# A Helical Minibinder against the Acidic Helices of Rsd

## The starting complex

The target was Rsd, the regulator of the RNA polymerase sigma(70) subunit, from Alteromonadales; the sequence used may be one domain of it. Rsd is known for binding sigma(70).

Target sequence: MLSRNQEAKQRWGGQDQAIDRWLEERQLLLVQYCKLLGLPPYTENKGQLPSLENIHEFCETLVDYVSAGHFELYDRISEQAQSIDPKSKQVAEQVYPLIAVTTEAALKFNDTYGDAESDEQLKHFDADLSAVGEAIEARLELEDKLLQLLSHGELIEENTL

The binder was an 89-residue helical minibinder.

Starting design: MEDKDKKDDSPEGLFQRFAEKGEFRKSRSPRRDLNVIALRLLLSSDEDEREDVIEEIKEFAKDLKDDKGVDDVPEIFEIFERFLERLKR

Modelled complex:
């Protein structure tokens, strides 16, 4: 089981450094999101107003991650997937409009918080953070569908939120 | 209570704000702000045109990356204006 996951990562890691860097950026995004929520291991942040610095870092990572998908990675993944199975084009065409909805949510969050300078601008922060978190979760599930096309069914069977 | 910080989130409004107010020089992250503009242009395009829009944005991102070590605002504006001109038909 562990070796199968490592074999899939070894297959991608030696052949596509851009995808590997993209997945590292995804991990950074998720870490920063957890910090803003005060989730473990960041529980000392719970019950405190988030720092503007942490909010700005999250917004920068969020826009970077979203941009890398649209402008670099989705076409790269789709082309590789289509060389394996031409039906992959149909999957990509179904996924892209749904991803675009989550991009709008990310941009809306960044419009509000990316340059916030005062606590008054954070009045709705908890609700907005929850909403963008739902969008990020939905986006990652859609992106994992694209990635699964490369692994020939390497399974993320628990993506049924 | 001046309300001049209200953002116009149309692609043209975002670009005009950067071009006319020198926002590139004041931005906390010019790269993020330009990516926002490009994403807004992508999202405002029809699905029929998305492949063409994506290719133009990839070329814009490449041009911006090649000049990224340069803080020359006029060059950044020229790159972005060429991008917009190619999208206009």

All structures and all verdicts on binding in this chapter were computed; none was measured in the laboratory.

The binder sat on two stretches of target helix, His56 to Glu79 and Ala100 to Asp111, and on the loop at Gly114 to Glu117. Its helix 3 supplied most of the contacts. Binder Leu39 and Leu42 lay against target Phe71 and His70, with Leu39 also reaching Val66 and Leu107, while binder Val36 covered Val63 and Leu107. Around this greasy strip ran a basic rim: binder Arg31 paired with target Glu60 and Asp64, Arg32 with Asp115, Arg40 with Asp111, and Lys58, on helix 4, with Asp75. Two binder acids sat awkwardly near target acids, Asp33 by Asp115 and Glu55 by Asp75.

## The entry loop and helix 3

Step 1 combined p.Asp9Gly + p.Arg28Ile + p.Glu47His. The predicted effect was neutral, and the starting design remained the running best. Binder Arg28, in the loop before helix 3, had rested on target His56; Ile28 still did, and also touched Asp115. His47 gained a contact with target Pro97, whereas position 9 faced no target residue before or after. Arg28 had made no salt bridge in this model, which may be why losing its charge cost little.

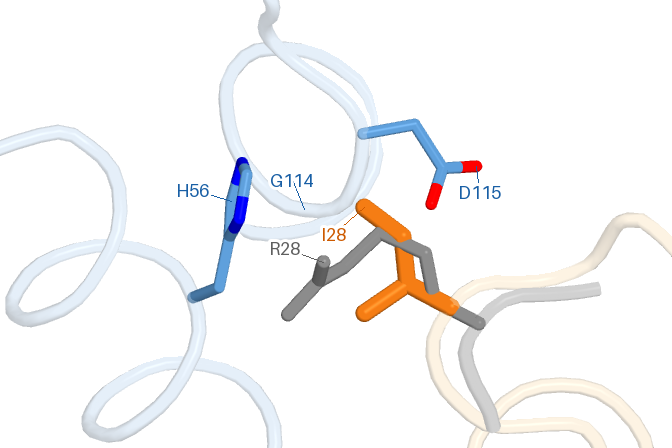
Close-up of p.Arg28Ile, with the old side chain in gray, the new one in orange and target residues His56, Gly114 and Asp115 in blue. These views use one predicted model apiece and draw its polar contacts as dashes; the discussion ignores those that don't recur across predictions.

Step 2 joined p.Ala38Leu + p.Leu39Ala + p.Arg40Lys, and the triple mutant strongly underperformed the running best in silico. The starting design was kept. Binder Leu39 had filled the space between target Val66, His70, Phe71 and Leu107, with Ala38 beside it on Phe71 and Arg40 paired with Asp111. No reliable placement of the mutant was obtained, so its contacts cannot be compared. Alanine at 39 is probably too small to fill the space leucine had occupied, though the three mutations were not separated.

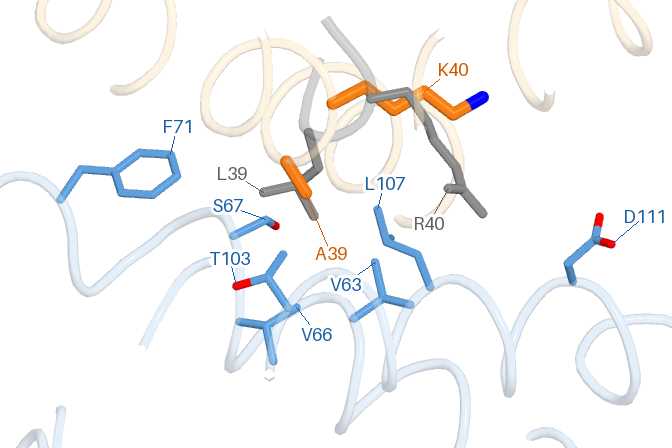
Close-up of p.Leu39Ala and p.Arg40Lys near target residues Val63, Val66, Ser67, Phe71, Thr103, Leu107 and Asp111.

Step 3 tested p.Arg32Gln + p.Ile54Leu + p.Lys58Arg. This was predicted to be highly deleterious, and the running best did not change. Arg32 had bridged to target Asp115, and its side chain had hydrogen-bonded to the backbone of Gly114. Lys58 had paired with Asp75, while Ile54 had made only marginal contact. The mutant again lacked a dependable model. Glutamine carries no charge, so a lost attraction to Asp115 is a plausible contributor.

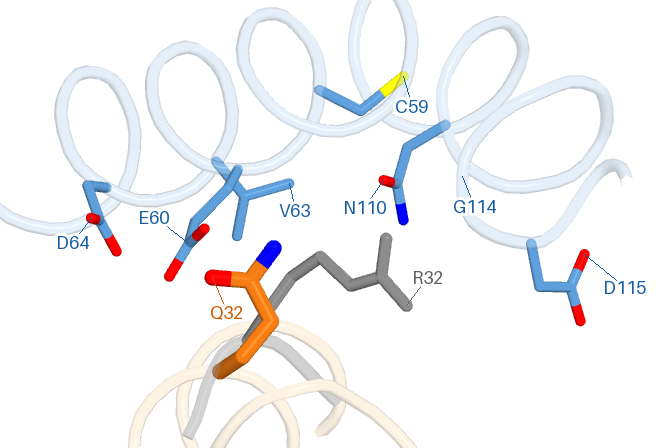
Close-up of p.Arg32Gln near target residues Cys59, Glu60, Val63, Asp64, Asn110, Gly114 and Asp115.

## The basic start of helix 3

Step 4 paired p.Glu12Leu + p.Arg31Lys. Predicted binding was stronger, and the double mutant became the running best. Lys31 kept the salt bridge to target Asp64 but gave up the one to Glu60. Position 12, on helix 2, touched no target residue in either version. Elsewhere, binder Arg28 gained a salt bridge to Asp115, while Ile57 lost Phe71 and Lys58 lost Asp75. These mixed changes do not explain the gain.

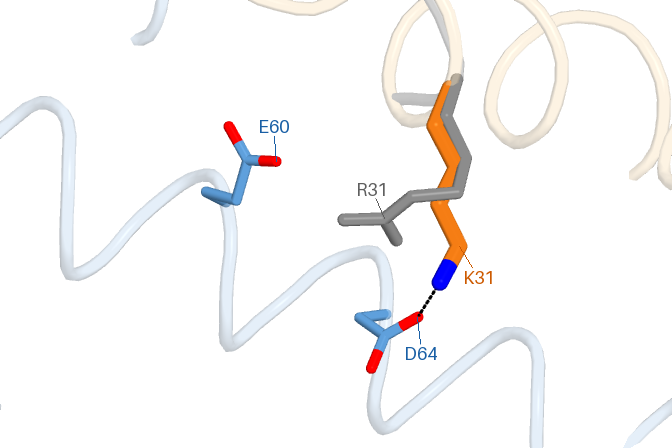
Close-up of p.Arg31Lys beside target residues Glu60 and Asp64.

Step 5 added p.Arg32Lys + p.Ala38Met + p.Lys68Gly to that design. The result was a further predicted gain, and all three mutations were carried forward. Lys32 exchanged the contacts with target Gly114 and Asp115 for a site lined by Cys59, Glu60, Val63 and Asn110, with a hydrogen bond to Asn110. Met38 stayed on Phe71, and position 68 remained clear of the target. On binder helix 5 and the tail after it, Arg82 now touched Phe71, Arg86 hydrogen-bonded to the backbone of His70, and Arg89 reached Asp75. The additional contacts may account for the gain, but no single mutation can be credited.

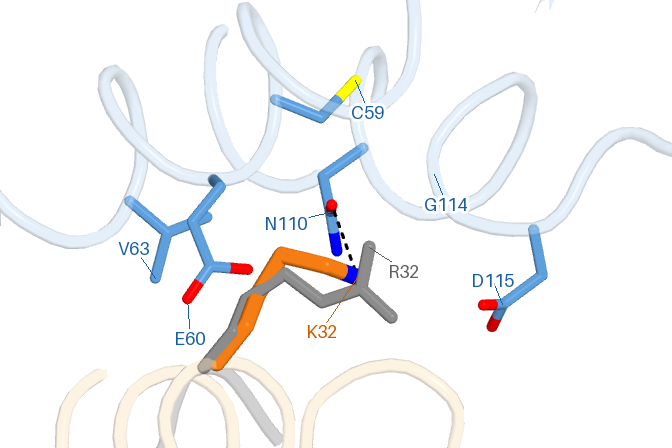
Close-up of p.Arg32Lys near target residues Cys59, Glu60, Val63, Asn110, Gly114 and Asp115.

## The center of helix 3 and its neighbor, helix 5

Step 6 introduced p.Lys32Asn + p.Arg40Leu + p.Phe83Tyr, and predicted binding was far weaker. The running best stood. Asn32 kept target Glu60 and Val63 but lost Cys59 and Asn110. Leu40 still touched Leu107 without the salt bridge to Asp111, and Tyr83 no longer met Phe71. The whole binder also shifted, costing Ser29 its hydrogen bond to Glu60. Leucine cannot replace arginine's charge opposite Asp111, which probably contributed.

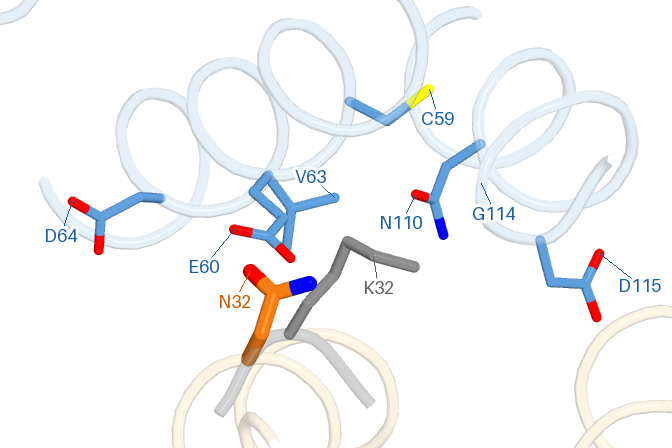
Close-up of p.Lys32Asn near target residues Cys59, Glu60, Val63, Asp64, Asn110, Gly114 and Asp115.

Step 7 placed p.Val36Leu + p.Leu39Pro + p.Phe83Ser in the running best. It was predicted to be strongly deleterious and was not carried forward. In the parent, Val36 covered target Val63 and Leu107, Leu39 filled the central greasy site, and Phe83 met Phe71. No trustworthy arrangement of the mutant emerged. Proline is poorly tolerated inside a helix, so p.Leu39Pro may have disturbed helix 3 itself.

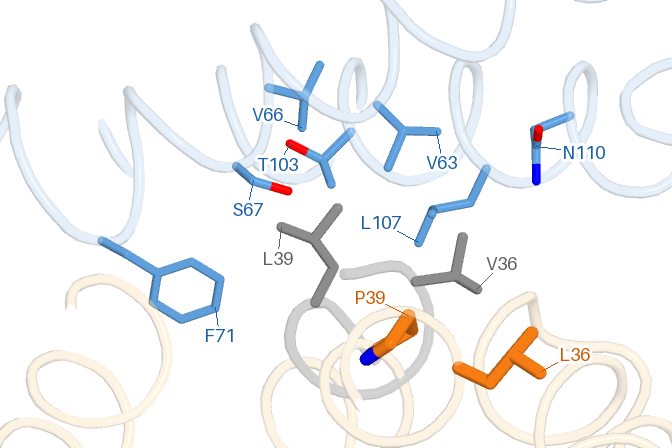
Close-up of p.Leu39Pro and p.Val36Leu, laid onto the earlier design's pose, with target residues Val63, Val66, Ser67, Phe71, Thr103, Leu107 and Asn110.

Step 8 combined p.Lys32Arg + p.Val36Ile + p.Leu39His; the predicted loss was large, and the running best was retained. Arg32 recovered the salt bridge to target Asp115 and the contact with Gly114, but not the one with Cys59. Ile36 lost Leu107. His39 kept its predecessor's neighbors and gained a hydrogen bond to Ser67, while Leu43 lost Ala100 and Thr103. Polar histidine may suit this largely greasy site poorly despite its extra hydrogen bond.

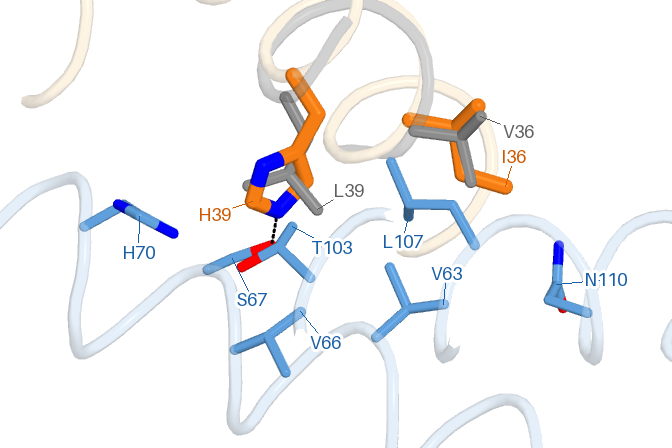
Close-up of p.Leu39His and p.Val36Ile near target residues Val63, Val66, Ser67, His70, Thr103, Leu107 and Asn110.

Step 9 examined p.Arg28Tyr + p.Lys32Ala + p.Leu43Phe. In silico it underperformed by a wide margin, leaving the running best in place. Arg28 had both touched and hydrogen-bonded to target His56; Tyr28 made no steady contact. Ala32 retained only Glu60. Phe43 kept Ala100 and Thr103 and added His70, so its own contacts did not shrink. The short, uncharged alanine probably could not replace lysine's reach to Asn110.

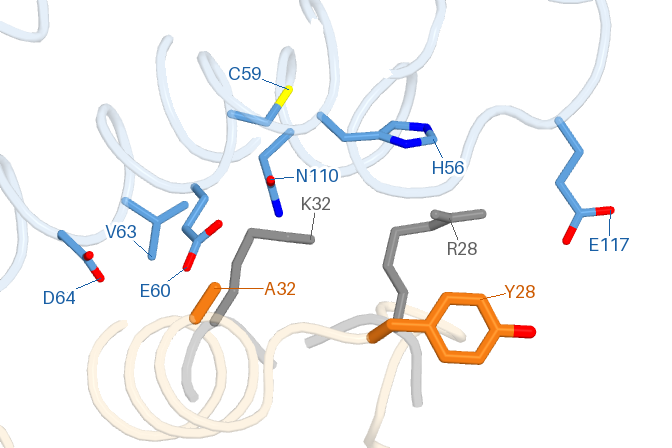
Close-up of p.Lys32Ala and p.Arg28Tyr near target residues His56, Cys59, Glu60, Val63, Asp64, Asn110 and Glu117.

## Helix 5 and the tail

Step 10 took p.Arg82Ala + p.Arg89Gln into the running best, and predicted binding was weaker. Neither mutation was kept. Arg82 had lain on target Phe71, and Arg89 had both touched and paired with Asp75; their replacements reached nothing. Binder Phe83 lost Phe71 as well. Glutamine's lack of charge would explain the missing salt bridge to Asp75.

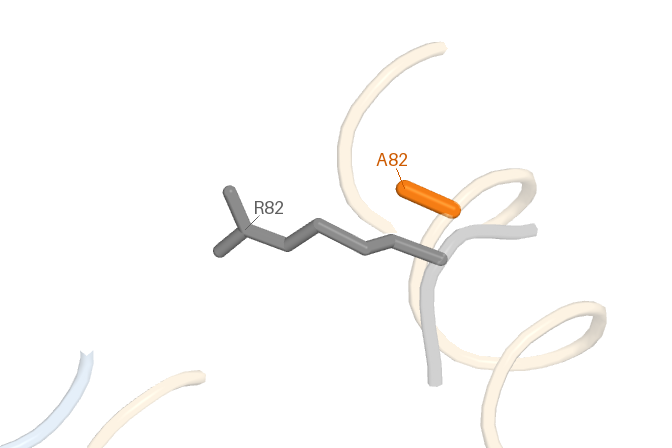
Close-up of p.Arg82Ala, with the old binder laid onto the new pose and no target residue close enough to be drawn.

Step 11 united p.Asp8Lys + p.Lys31Arg + p.Arg86Lys. The triple mutant outperformed its parent in silico and became the running best. Arg31 preserved the salt bridge to target Asp64. Lys86 kept Phe71 and the salt bridge to Asp75 but lost the hydrogen bond to the backbone of His70. Position 8, on helix 1, had no target contact in either version. The contacts therefore leave the gain unexplained.

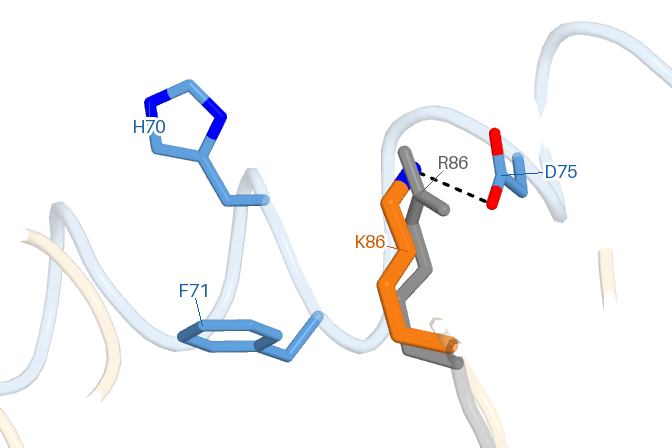
Close-up of p.Arg86Lys near target residues His70, Phe71 and Asp75.

## Around Phe71 and along the rim

Step 12 tried p.Arg31Lys + p.Leu42Ser + p.Asp67Asn, and the predicted effect was negative. The running best was unchanged. Lys31 still paired with target Asp64, and position 67 still faced no target residue. Ser42 remained against His70 and Phe71 and added a hydrogen bond to His70, but binder Arg82 lost Glu72. Serine offers less greasy surface than leucine, a likely handicap beside Phe71.

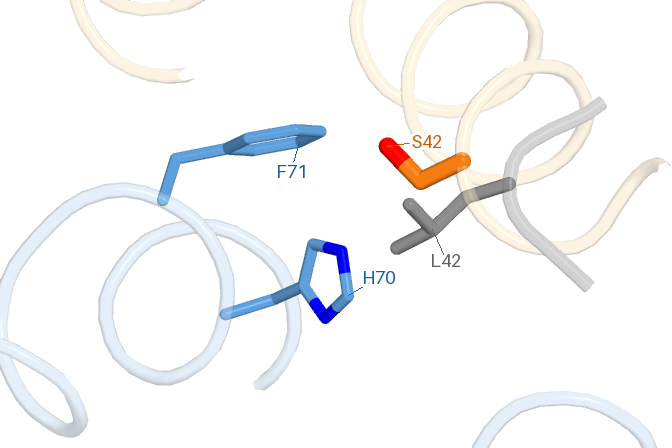
Close-up of p.Leu42Ser near target residues His70 and Phe71.

Step 13 coupled p.Pro11Gly + p.Asn35Leu. It was predicted to be deleterious, so the parent design was retained. Leu35 kept target Ser67 and gained Val63, while position 11 had no target contact before or after. Binder Arg82 lost Phe71. The local contacts at 35 do not explain the poorer result.

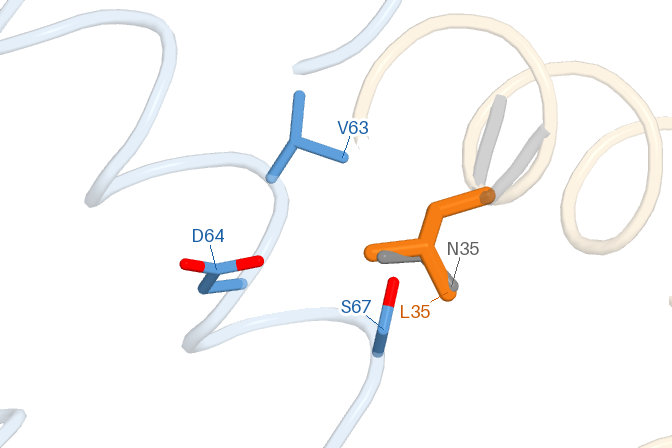
Close-up of p.Asn35Leu near target residues Val63, Asp64 and Ser67.

Step 14 exchanged three arginines through p.Arg28His + p.Arg40Tyr + p.Arg82Leu, and the outcome was a predicted loss. The running best stayed put. Arg28 had bound target His56 and paired with Asp115; His28 only grazed His56 and Glu117. Tyr40 touched Leu107 and hydrogen-bonded to Asp111, but the salt bridge was gone. Leu82 kept Glu72 without its salt bridge and lost Ser67 and Phe71. Reduced positive charge against an acidic rim is the simplest explanation.

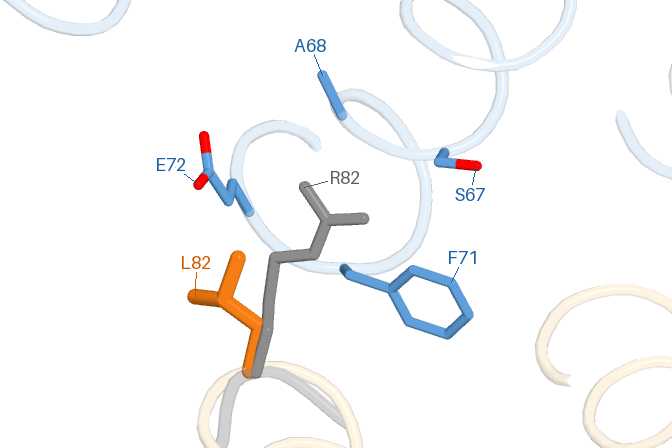
Close-up of p.Arg82Leu near target residues Ser67, Ala68, Phe71 and Glu72.

Step 15 assembled p.Arg28Met + p.Leu39Lys + p.Leu42Val, for which predicted binding was much weaker. No mutation was adopted. The parent's Leu39 and Leu42 together covered target His70 and Phe71, and Arg28 held His56 and Asp115. The mutant yielded no dependable placement. A charged lysine in the greasy site at 39 was probably unfavorable.

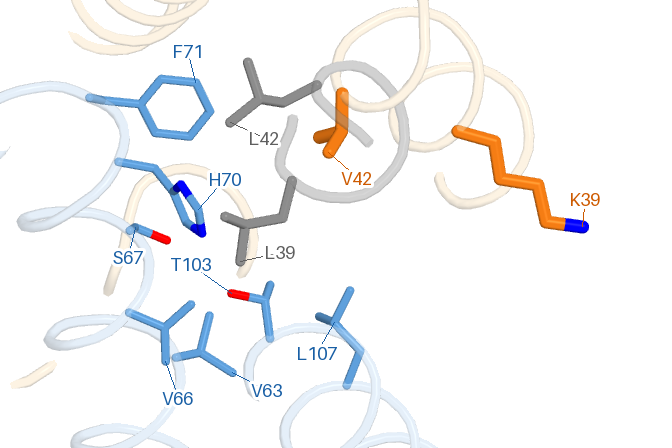
Close-up of p.Leu39Lys and p.Leu42Val, laid onto the earlier design's pose, with target residues Val63, Val66, Ser67, His70, Phe71, Thr103 and Leu107.

Step 16 merged p.Lys32Tyr + p.Val36Asp + p.Arg89Asn. It fell far short of the running best in silico and was set aside. Tyr32 kept target Glu60, Val63 and the hydrogen bond to Asn110, but lost Cys59. Asp36 barely met Val63 and Leu107, and Asn89 lost Asp75. Hydrogen bonds from binder Arg28 to His56 and Ser29 to Glu60 also vanished. A charged aspartate is a poor match for greasy Val63 and Leu107, a probable factor.

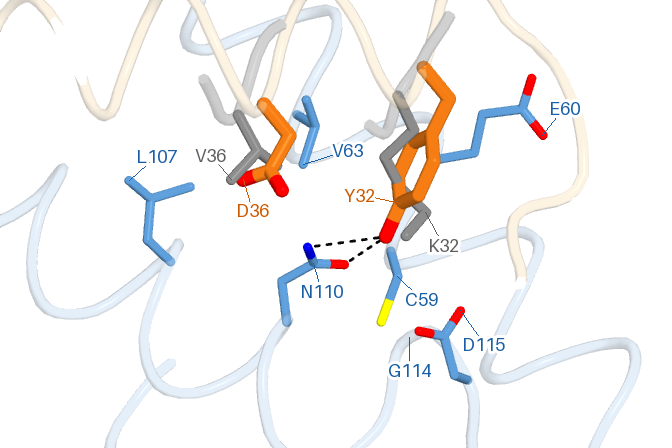
Close-up of p.Lys32Tyr and p.Val36Asp near target residues Cys59, Glu60, Val63, Leu107, Asn110, Gly114 and Asp115.

## The whole complex

The overall best was the design from step 11, with a large predicted gain over the start. It carried p.Asp8Lys + p.Glu12Leu + p.Arg32Lys + p.Ala38Met + p.Lys68Gly + p.Arg86Lys; position 31 had returned to arginine.

Final design: MEDKDKKKDSPLGLFQRFAEKGEFRKSRSPRKDLNVIMLRLLLSSDEDEREDVIEEIKEFAKDLKDDGGVDDVPEIFEIFERFLEKLKR

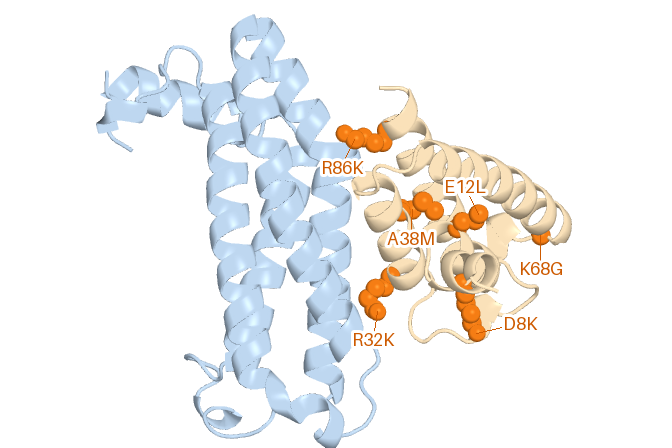
The whole final complex, with the target in pale blue, the binder in pale orange and the side chains that differ from the start shown as orange spheres.

## What this target wants from a binder

The predictions favored a greasy center within a basic rim. At the center, binder Leu39 and Leu42 served target His70 and Phe71. Alanine, proline, histidine and lysine at 39 all appeared in strongly losing combinations, as did valine at 42; serine at 42 appeared in a milder loss. Val36 suited Val63 and Leu107, and even leucine and isoleucine there accompanied large losses. Methionine at 38 was compatible with a gain, whereas leucine was tried only beside the disruptive-looking changes of step 2.

On the rim, the predictions favored long basic side chains: arginine at 28, 40, 82 and 89 near target Asp115, Asp111, Glu72 and Asp75, and lysine at 86 near Asp75. Position 28 carries a caveat, since isoleucine was neutral in the starting design. Position 31 accepted either arginine or lysine opposite Asp64, with no clear preference. Lysine was the favored choice at 32, beside Cys59, Glu60, Val63 and Asn110; arginine worked in the earlier designs but accompanied a large loss later, and glutamine, asparagine, alanine and tyrosine fared no better.

What the predictions advised against was polarity or charge in the greasy center, and loss of positive charge along the rim. Most mutations were tested in groups, so these are preferences of position rather than proven single effects. Binder Asp33, still close to target Asp115, was never varied and remains an open question.